# Tuning an antibody Fv against a bacterial four-helix bundle protein

Target, a bacterial four-helix bundle protein: MEEKKGYIKLEDLEVYKLSRELSRKGWVIYKKMDWQTRKIIGDQFIESTDSIGANIADSYGRFHYLDRIRFLYNSRGSMIESVNHWLSLMLEREIIPKEEFGEFKQVSDKLSLKLNNYIQSIYNSKKELK

Starting Fv: VH: QVQLVQSGAEVKKPGASVKVSCKAFGYTFLLYNIHWVRQAPGQGLEWVGWIDPYDGFTNYAQKFQGRVTMTRDTSISTAYMELSRLRSDDTAVYYCARWEPYPAEGAIWGQGTMVTVSS VL: DIQMTQSPSSVSASVGDRVTIACRASESIYNYLNWYQQRPGKAPQLLIYAADKLQSGVPSRFSGSGSGTDFTLTINSLQPEDFATYYCQQEDDILLTFGGGTKLEIK

Structure prediction before any mutation:
Amino acid sequence: MEEKKGYIKLEDLEVYKLSRELSRKGWVIYKKMDWQTRKIIGDQFIESTDSIGANIADSYGRFHYLDRIRFLYNSRGSMIESVNHWLSLMLEREIIPKEEFGEFKQVSDKLSLKLNNYIQSIYNSKKELK
Amino acid sequence: QVQLVQSGAEVKKPGASVKVSCKAFGYTFLLYNIHWVRQAPGQGLEWVGWIDPYDGFTNYAQKFQGRVTMTRDTSISTAYMELSRLRSDDTAVYYCARWEPYPAEGAIWGQGTMVTVSS
Amino acid sequence: DIQMTQSPSSVSASVGDRVTIACRASESIYNYLNWYQQRPGKAPQLLIYAADKLQSGVPSRFSGSGSGTDFTLTINSLQPEDFATYYCQQEDDILLTFGGGTKLEIK
Repeated sequence: MEEKKGYIKLEDLEVYKLSRELSRKGWVIYKKMDWQTRKIIGDQFIESTDSIGANIADSYGRFHYLDRIRFLYNSRGSMIESVNHWLSLMLEREIIPKEEFGEFKQVSDKLSLKLNNYIQSIYNSKKELK
Repeated sequence: QVQLVQSGAEVKKPGASVKVSCKAFGYTFLLYNIHWVRQAPGQGLEWVGWIDPYDGFTNYAQKFQGRVTMTRDTSISTAYMELSRLRSDDTAVYYCARWEPYPAEGAIWGQGTMVTVSS
Repeated sequence: DIQMTQSPSSVSASVGDRVTIACRASESIYNYLNWYQQRPGKAPQLLIYAADKLQSGVPSRFSGSGSGTDFTLTINSLQPEDFATYYCQQEDDILLTFGGGTKLEIK
């Protein structure tokens, strides 16, 4: 009911496309790990990375703006876990090189900006319908 | 362990400004909005506004638009509410609260800051 | 802004009584309605969210009902600690609003 005419398909939503790029980059990092590294750090890294897009998709399917916002906040939480915690540990432990860390971070920083703009647009759309 | 600690009581004259601080402990400050709610003596609760500490996005009640500014300093996990051009009817306890959009995980409230405006 | 009207503004009751407090919204807020309890000198505490869901740790004697514009908080078998002020608060709009409060006093 609160969706506007001409809404964007999930696969065309920029925040979702960026989250899928993070998932793809995360998989490249993950598949290069030996079994022990996956157990200690890799499994949680890829799980939190893939959760970013999963939460955006969940939000997309919700009707009320509060439900949509809640899942987008969960996506922000998953980005902090994936990047600020797990990826940062990988850099510190020399599991990934600085270049690969930088490439992942560049996409996550862009996503963070776009995700915040998307959250604000949901709030602003609610105000306009009043 | 999770708590919000507010700055101390303030006495101000009409026309002045007040800035109340709200320092967060025990959780990731960036992930939860901070709401400001006031309560005049013997009166009910009145929502002032909220801030998203992640990017500083704010929303204010219409009554306070133009007089209130909410900010945060993420390096010290602290939110601020500044109210300008004070009047005697701004005398109230000002609370900060962390709460989630539905479903609530139990809003966490600061202890309150008494602001008294008197000539 | 969505106006929230609470009634009654105060009620006198005895321990063991059943009390009902009403809240009406100026437009439909679906089920995005919270109830708070505030004891004297204390910050408010959440009792009910989403109109009828009990917050963790809240006694089962509290219940909420309603949707759309008309909502009710019911307290069955009042206890001494229940004498407080109760507020409804809508969360459907970005601009949150509270009801005027209902003071529950010991008879």

The site was mostly helical, covering target residues from His64 to Asn84 and from Ser112 to Lys130. The starting heavy chain (HC) sat around Tyr73, Arg76 and Gln120, and the light chain (LC) around Tyr65, Leu66 and Lys126. Binder residues are labeled HC or LC, and unlabeled residues are the target's. Numbering is sequential along each chain.

All structures and binding changes here were computed, not measured. The starting Fv was the first working design.

## 1. HC D52Y and HC Y102G

HC Asp52 in CDR-H2 formed a salt bridge with Arg76, while HC Tyr102 in CDR-H3 grazed Leu66, Asp67 and Arg70. Relative to the working design, the pair was predicted to be strongly detrimental to binding. No reliable pose emerged, but losing the charge partner of Arg76 and loosening a loop with glycine were both plausible costs.

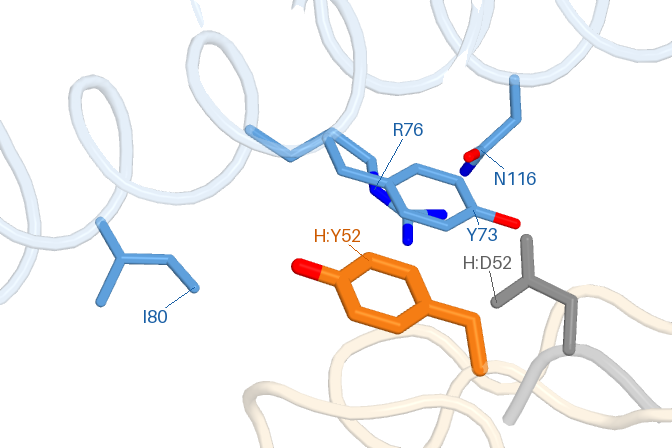
HC D52Y near target Tyr73, Arg76 and Ile80, with the old side chain gray, the new one orange and target residues blue. These views use one predicted model apiece and draw its polar contacts as dashes; a bond that most other predictions lack is treated as absent in the text.

## 2. HC F57L and LC Y32D

HC Phe57 in CDR-H2 rested against Gln120 and Tyr123, and LC Tyr32 in CDR-L1 against His64 and Leu66. Predicted affinity fell far below that of the working design. The variant could not be placed confidently. Both replacements removed aromatic surface, and aspartate was probably a poor neighbor for nonpolar Leu66.

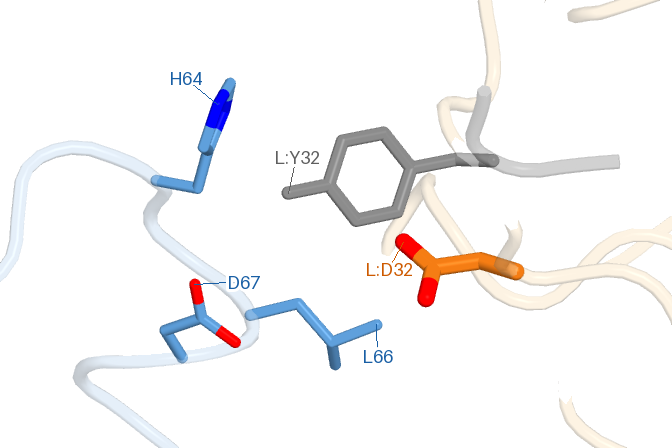
LC Y32D beside target His64, Leu66 and Asp67.

## 3. LC D92G and LC I94R

In CDR-L3, LC Asp92 hydrogen-bonded to His64 and paired with Lys126, while LC Ile94 lay against Tyr65, Tyr123, Lys126 and Lys127. Both made backbone hydrogen bonds with Tyr65. All told, this variant was expected to bind much more weakly. Its pose was uncertain, but removing an acid and adding a positive charge beside lysines likely worsened the electrostatics.

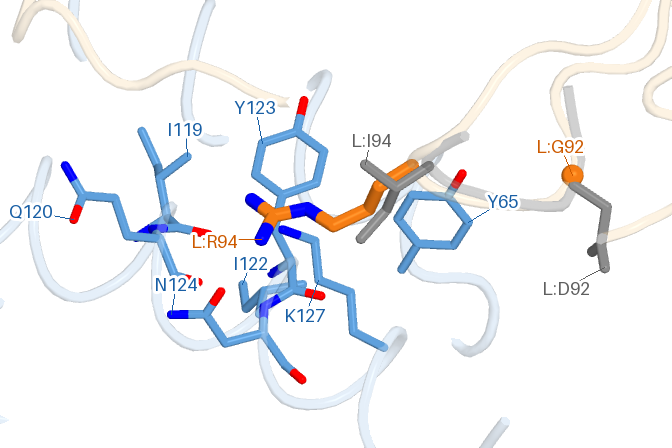
LC I94R and LC D92G overlaid on the working design's pose, near target Tyr65, Tyr123 and Lys127.

## 4. HC D52W and LC I94D

These replacements changed the acid facing Arg76 and the isoleucine beside Tyr65 and Tyr123. When they were modeled, the complex was greatly destabilized, with no dependable pose. Tryptophan cannot form a salt bridge, and burying an aspartate against tyrosine rings may have cost more than the nearby lysines could repay.

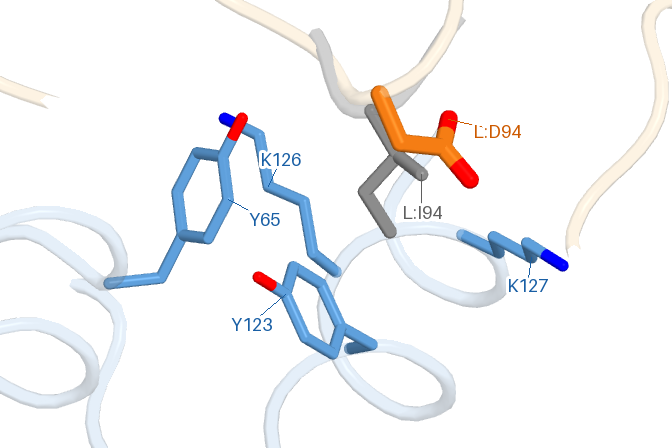
LC I94D overlaid on the working design's pose, with target Tyr65, Tyr123, Lys126 and Lys127.

## 5. HC W50Y and LC E91M

HC Trp50 in CDR-H2 contacted Tyr123. LC Glu91 in CDR-L3 touched Leu66 and made a backbone hydrogen bond with Tyr65. Together the replacements were computed to be very harmful to binding. With no trustworthy geometry, contacts could not explain the result, though the smaller ring might have covered Tyr123 less well.

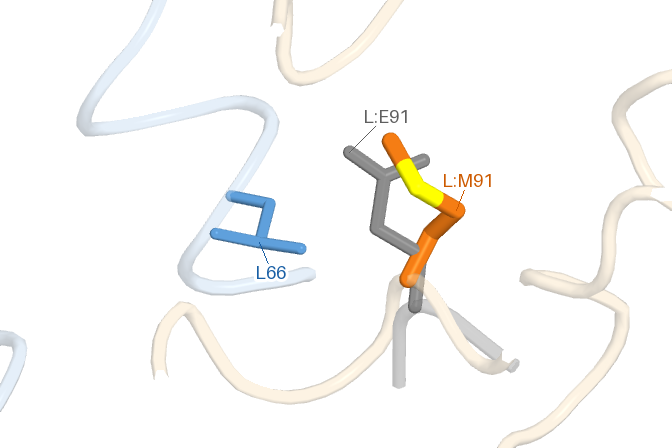
LC E91M next to target Leu66.

## 6. HC L31I and LC D92Y

HC Leu31 in CDR-H1 lay over Gly77 and Ile80, and LC Asp92 engaged His64, Tyr65 and Lys126. Modeled affinity decreased sharply, and the binding mode was unresolved. Losing the salt bridge to Lys126 was a likely cost, although the altered branching at HC 31 could also have mattered.

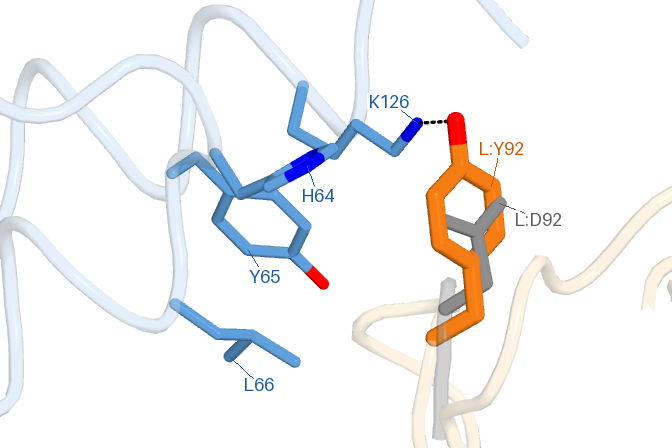
LC D92Y among target His64, Tyr65, Leu66 and Lys126.

## 7. LC Y30N and LC D93G

LC Tyr30 in CDR-L1 had no persistent target contact. LC Asp93 in CDR-L3 formed a salt bridge with Lys130 and a backbone hydrogen bond with Tyr65. Overall, the variant was predicted to bind more weakly. LC Asn30 also lacked a lasting contact, and LC Gly93 kept the backbone bond but lost Lys130, suggesting that the charge pair was useful.

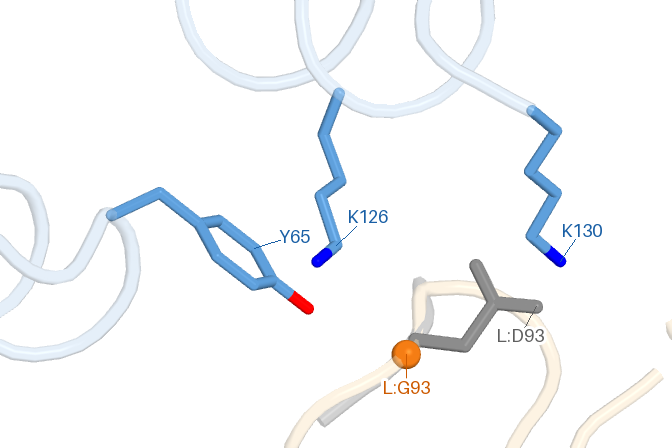
LC D93G with target Tyr65, Lys126 and Lys130.

## 8. HC Y54H and LC Y32R

HC Tyr54 in CDR-H2 leaned on Arg76 and Asn116 and hydrogen-bonded to Ser112, while LC Tyr32 covered His64 and Leu66. The modeled complex was severely destabilized and gave no clear pose. Both sites may have preferred a large, fairly nonpolar ring to a smaller polar ring or a flexible cation.

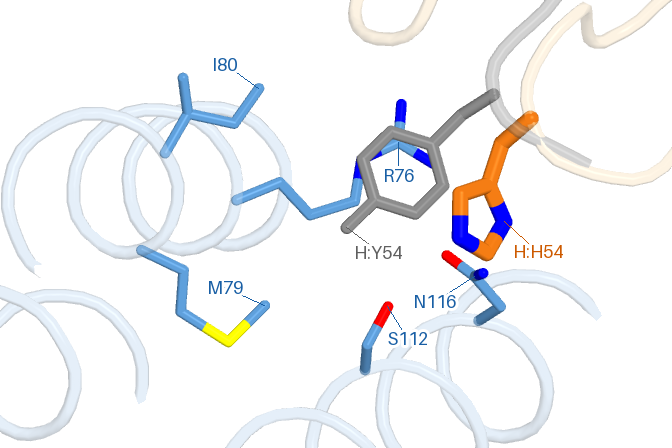
HC Y54H superimposed on the working design's pose, near target Arg76, Ser112 and Asn116.

## 9. HC L31S and LC Y32S

Serine replaced both HC Leu31, which contacted Gly77 and Ile80, and LC Tyr32, which contacted His64 and Leu66. This was predicted to be highly unfavorable for binding. New contacts could not be assigned, but such small polar side chains probably left both patches poorly covered.

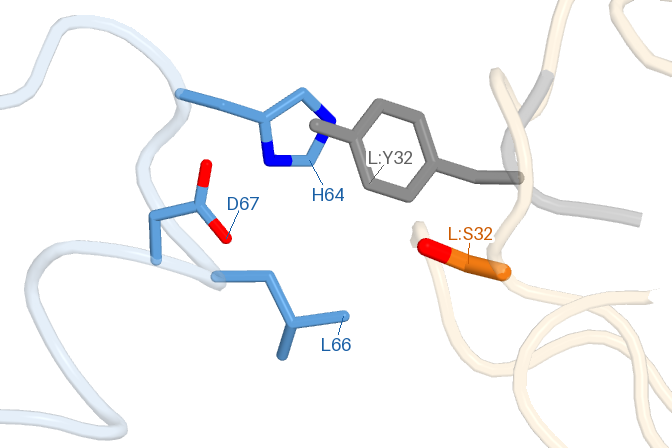
LC Y32S facing target His64, Leu66 and Asp67.

## 10. HC Y54L and LC D92I

Aliphatic residues replaced the HC ring beside Arg76 and the LC acid that held His64 and Lys126. Computed affinity dropped steeply, leaving the starting Fv as the working design. No convincing pose was found. Leucine lacks a flat face to lay against arginine and isoleucine cannot pair with lysine, so either could have been responsible.

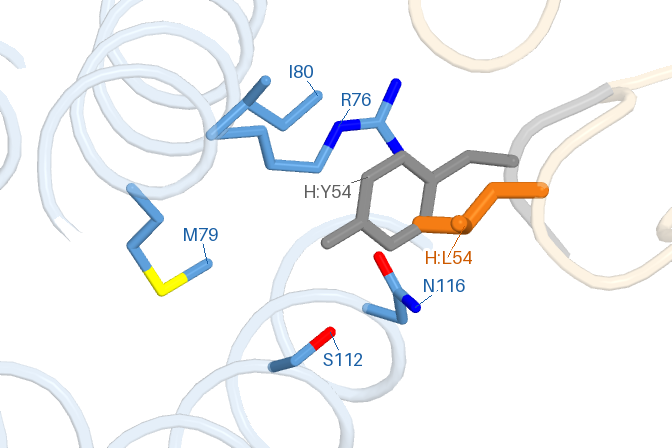
HC Y54L superimposed on the working design's pose, near target Arg76, Ile80 and Asn116.

## 11. HC Y54F and HC Y102F

Each replacement removed a hydroxyl. HC Tyr54 had hydrogen-bonded to Ser112 while contacting Arg76 and Asn116, and HC Tyr102 had only brushed Leu66, Asp67 and Arg70. All told, the variant was predicted to bind more strongly, and it became the working design.

HC Phe54 gave up the Ser112 bond but kept Arg76 and Asn116 and added Ile80. HC Phe102 settled against Leu66, and HC Asp52 gained a hydrogen bond to Tyr73. The less polar rings probably suited their aliphatic neighbors, though the gain could not be assigned to either alone.

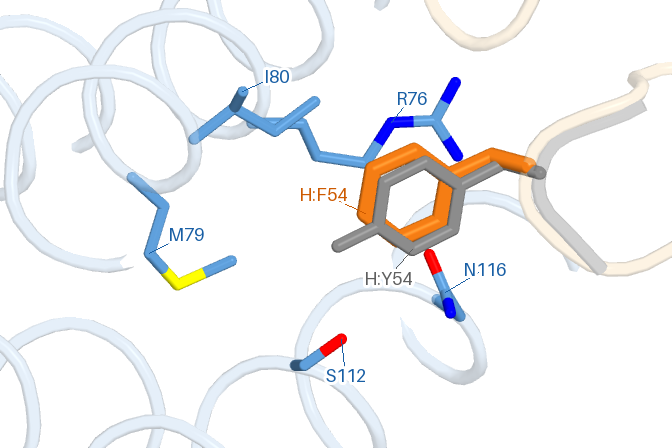
HC Y54F with target Arg76, Met79, Ile80, Ser112 and Asn116.

## 12. HC F54Y and LC D92Y

This variant returned the hydroxyl to HC Phe54, which touched Arg76, Ile80 and Asn116, and replaced LC Asp92, the partner of His64 and Lys126. In the model, the complex was greatly destabilized.

HC Tyr54 kept its packing and regained the Ser112 bond. LC Tyr92 rested on His64 and kept the backbone bond with Tyr65, but the His64 hydrogen bond and Lys126 salt bridge disappeared. HC Leu31 also lost Gly77, and Tyr73 lost its packing with HC Asn33 and its bond with HC Asp52. As in variant 6, the missing acid was a reasonable suspect.

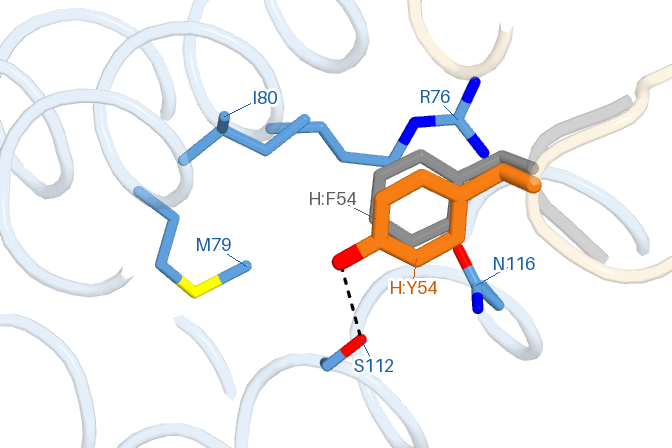
HC F54Y beside target Arg76, Ile80, Ser112 and Asn116.

## 13. HC L31I and LC I94H

In the working design, HC Leu31 touched Gly77, while LC Ile94 contacted Tyr123 and Lys127 and made a backbone bond with Tyr65. The replacements were expected to be strongly detrimental to binding. The pose was undetermined, but histidine, like arginine and aspartate before it, may have been too polar for LC 94.

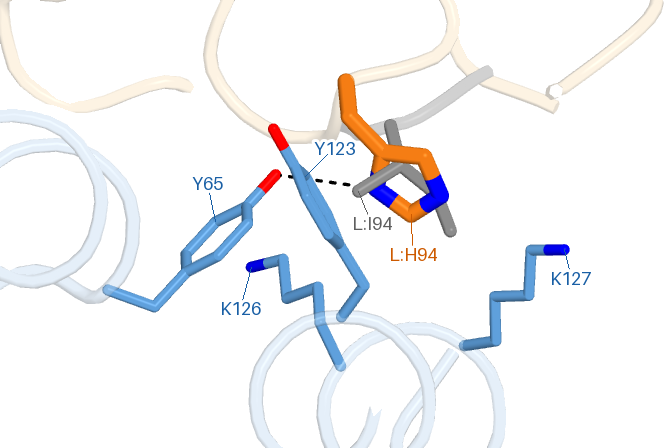
LC I94H among target Tyr65, Tyr123, Lys126 and Lys127.

## 14. HC L31Q and HC P101L

HC Leu31 sat on Gly77, and HC Pro101 in CDR-H3 on Ile69 and Tyr73. With the working design as reference, predicted affinity decreased.

HC Gln31 still met Gly77, and HC Leu101 added Leu66 and Arg70. However, Tyr73 lost its HC Asn33 packing and HC Asp52 hydrogen bond, and LC Tyr32 lost Leu66. Exchanging rigid proline for bulkier leucine may have gained local contact at its neighbors' expense.

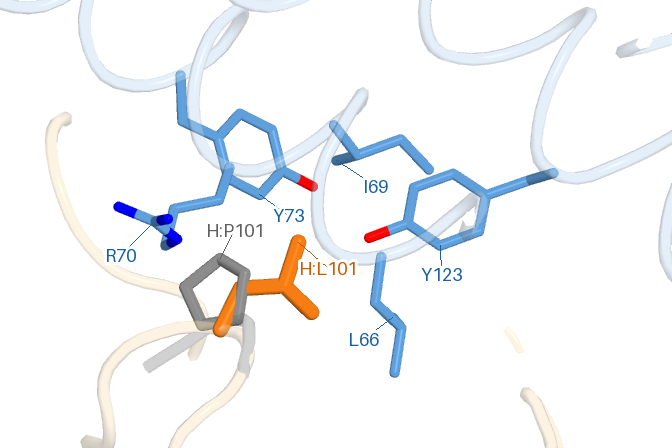
HC P101L against target Leu66, Ile69, Arg70 and Tyr73.

## 15. HC L31V and LC I94F

The HC side chain over Gly77 was shortened, and the LC side chain against Tyr123 and Lys127 became aromatic. Taken together, the replacements gave stronger predicted binding, and both were kept.

LC Phe94 lost the backbone bond with Tyr65 but nestled among Tyr65, Leu66, Ile69, Tyr123 and Lys126, whereas HC Val31 only skimmed the target. HC Trp99 gained packing with Arg70 and Tyr73, and HC Pro101 a backbone hydrogen bond with Arg70. In exchange, HC Asp55 lost Asn116, HC Phe57 lost Tyr123, and HC Asn59 lost its bond to Lys127. Better filling of a nonpolar patch was a plausible explanation, though the smaller valine may also have let the Fv shift.

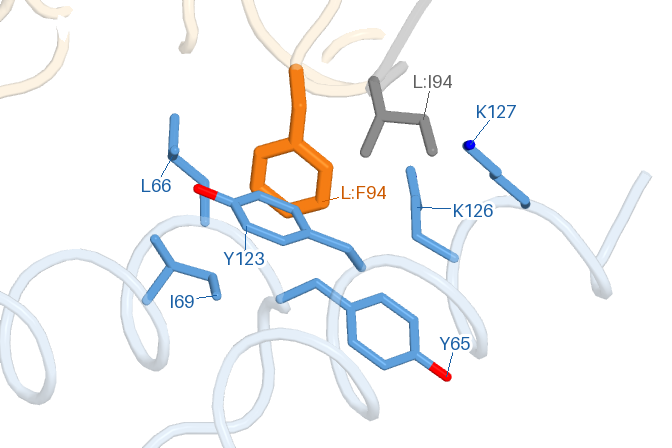
LC I94F surrounded by target Tyr65, Leu66, Ile69, Tyr123 and Lys126.

## The resulting design

Best design overall: VH: QVQLVQSGAEVKKPGASVKVSCKAFGYTFLVYNIHWVRQAPGQGLEWVGWIDPFDGFTNYAQKFQGRVTMTRDTSISTAYMELSRLRSDDTAVYYCARWEPFPAEGAIWGQGTMVTVSS VL: DIQMTQSPSSVSASVGDRVTIACRASESIYNYLNWYQQRPGKAPQLLIYAADKLQSGVPSRFSGSGSGTDFTLTINSLQPEDFATYYCQQEDDFLLTFGGGTKLEIK

It carried HC L31V, HC Y54F, HC Y102F and LC I94F. Its predicted binding was far better than that of the starting Fv, with moderate confidence in the modeled interface.

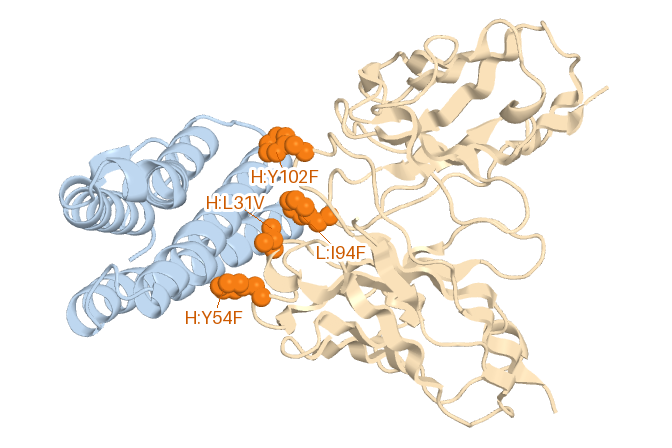
The final complex, with the target pale blue, the binder pale orange and side chains that differ from the start as orange spheres.

## What this target wants from a binder

Replacements always came in pairs, so preferences at single positions remain inferences. The predictions favored nonpolar aromatic rings: LC Phe94 among Tyr65, Ile69 and Tyr123, HC Phe54 against Arg76 and Ile80, and HC Phe102, which ended up against Arg70, Phe71 and Asn74. HC Trp50, HC Phe57, HC Trp99 and LC Tyr32 supplied further aromatic packing, while HC Asn33 and HC Pro101 held Tyr73. A compact valine was accommodated at HC 31.

The predictions also favored acids opposite the target's basic residues: HC Asp52 with Arg76, LC Glu91 with Arg70, LC Asp92 with Lys126, and LC Asp93 with Lys130. They disfavored variants that removed any of those acids, put a polar or charged residue at LC 94, gave up the ring at LC 32, or used histidine or leucine at HC 54.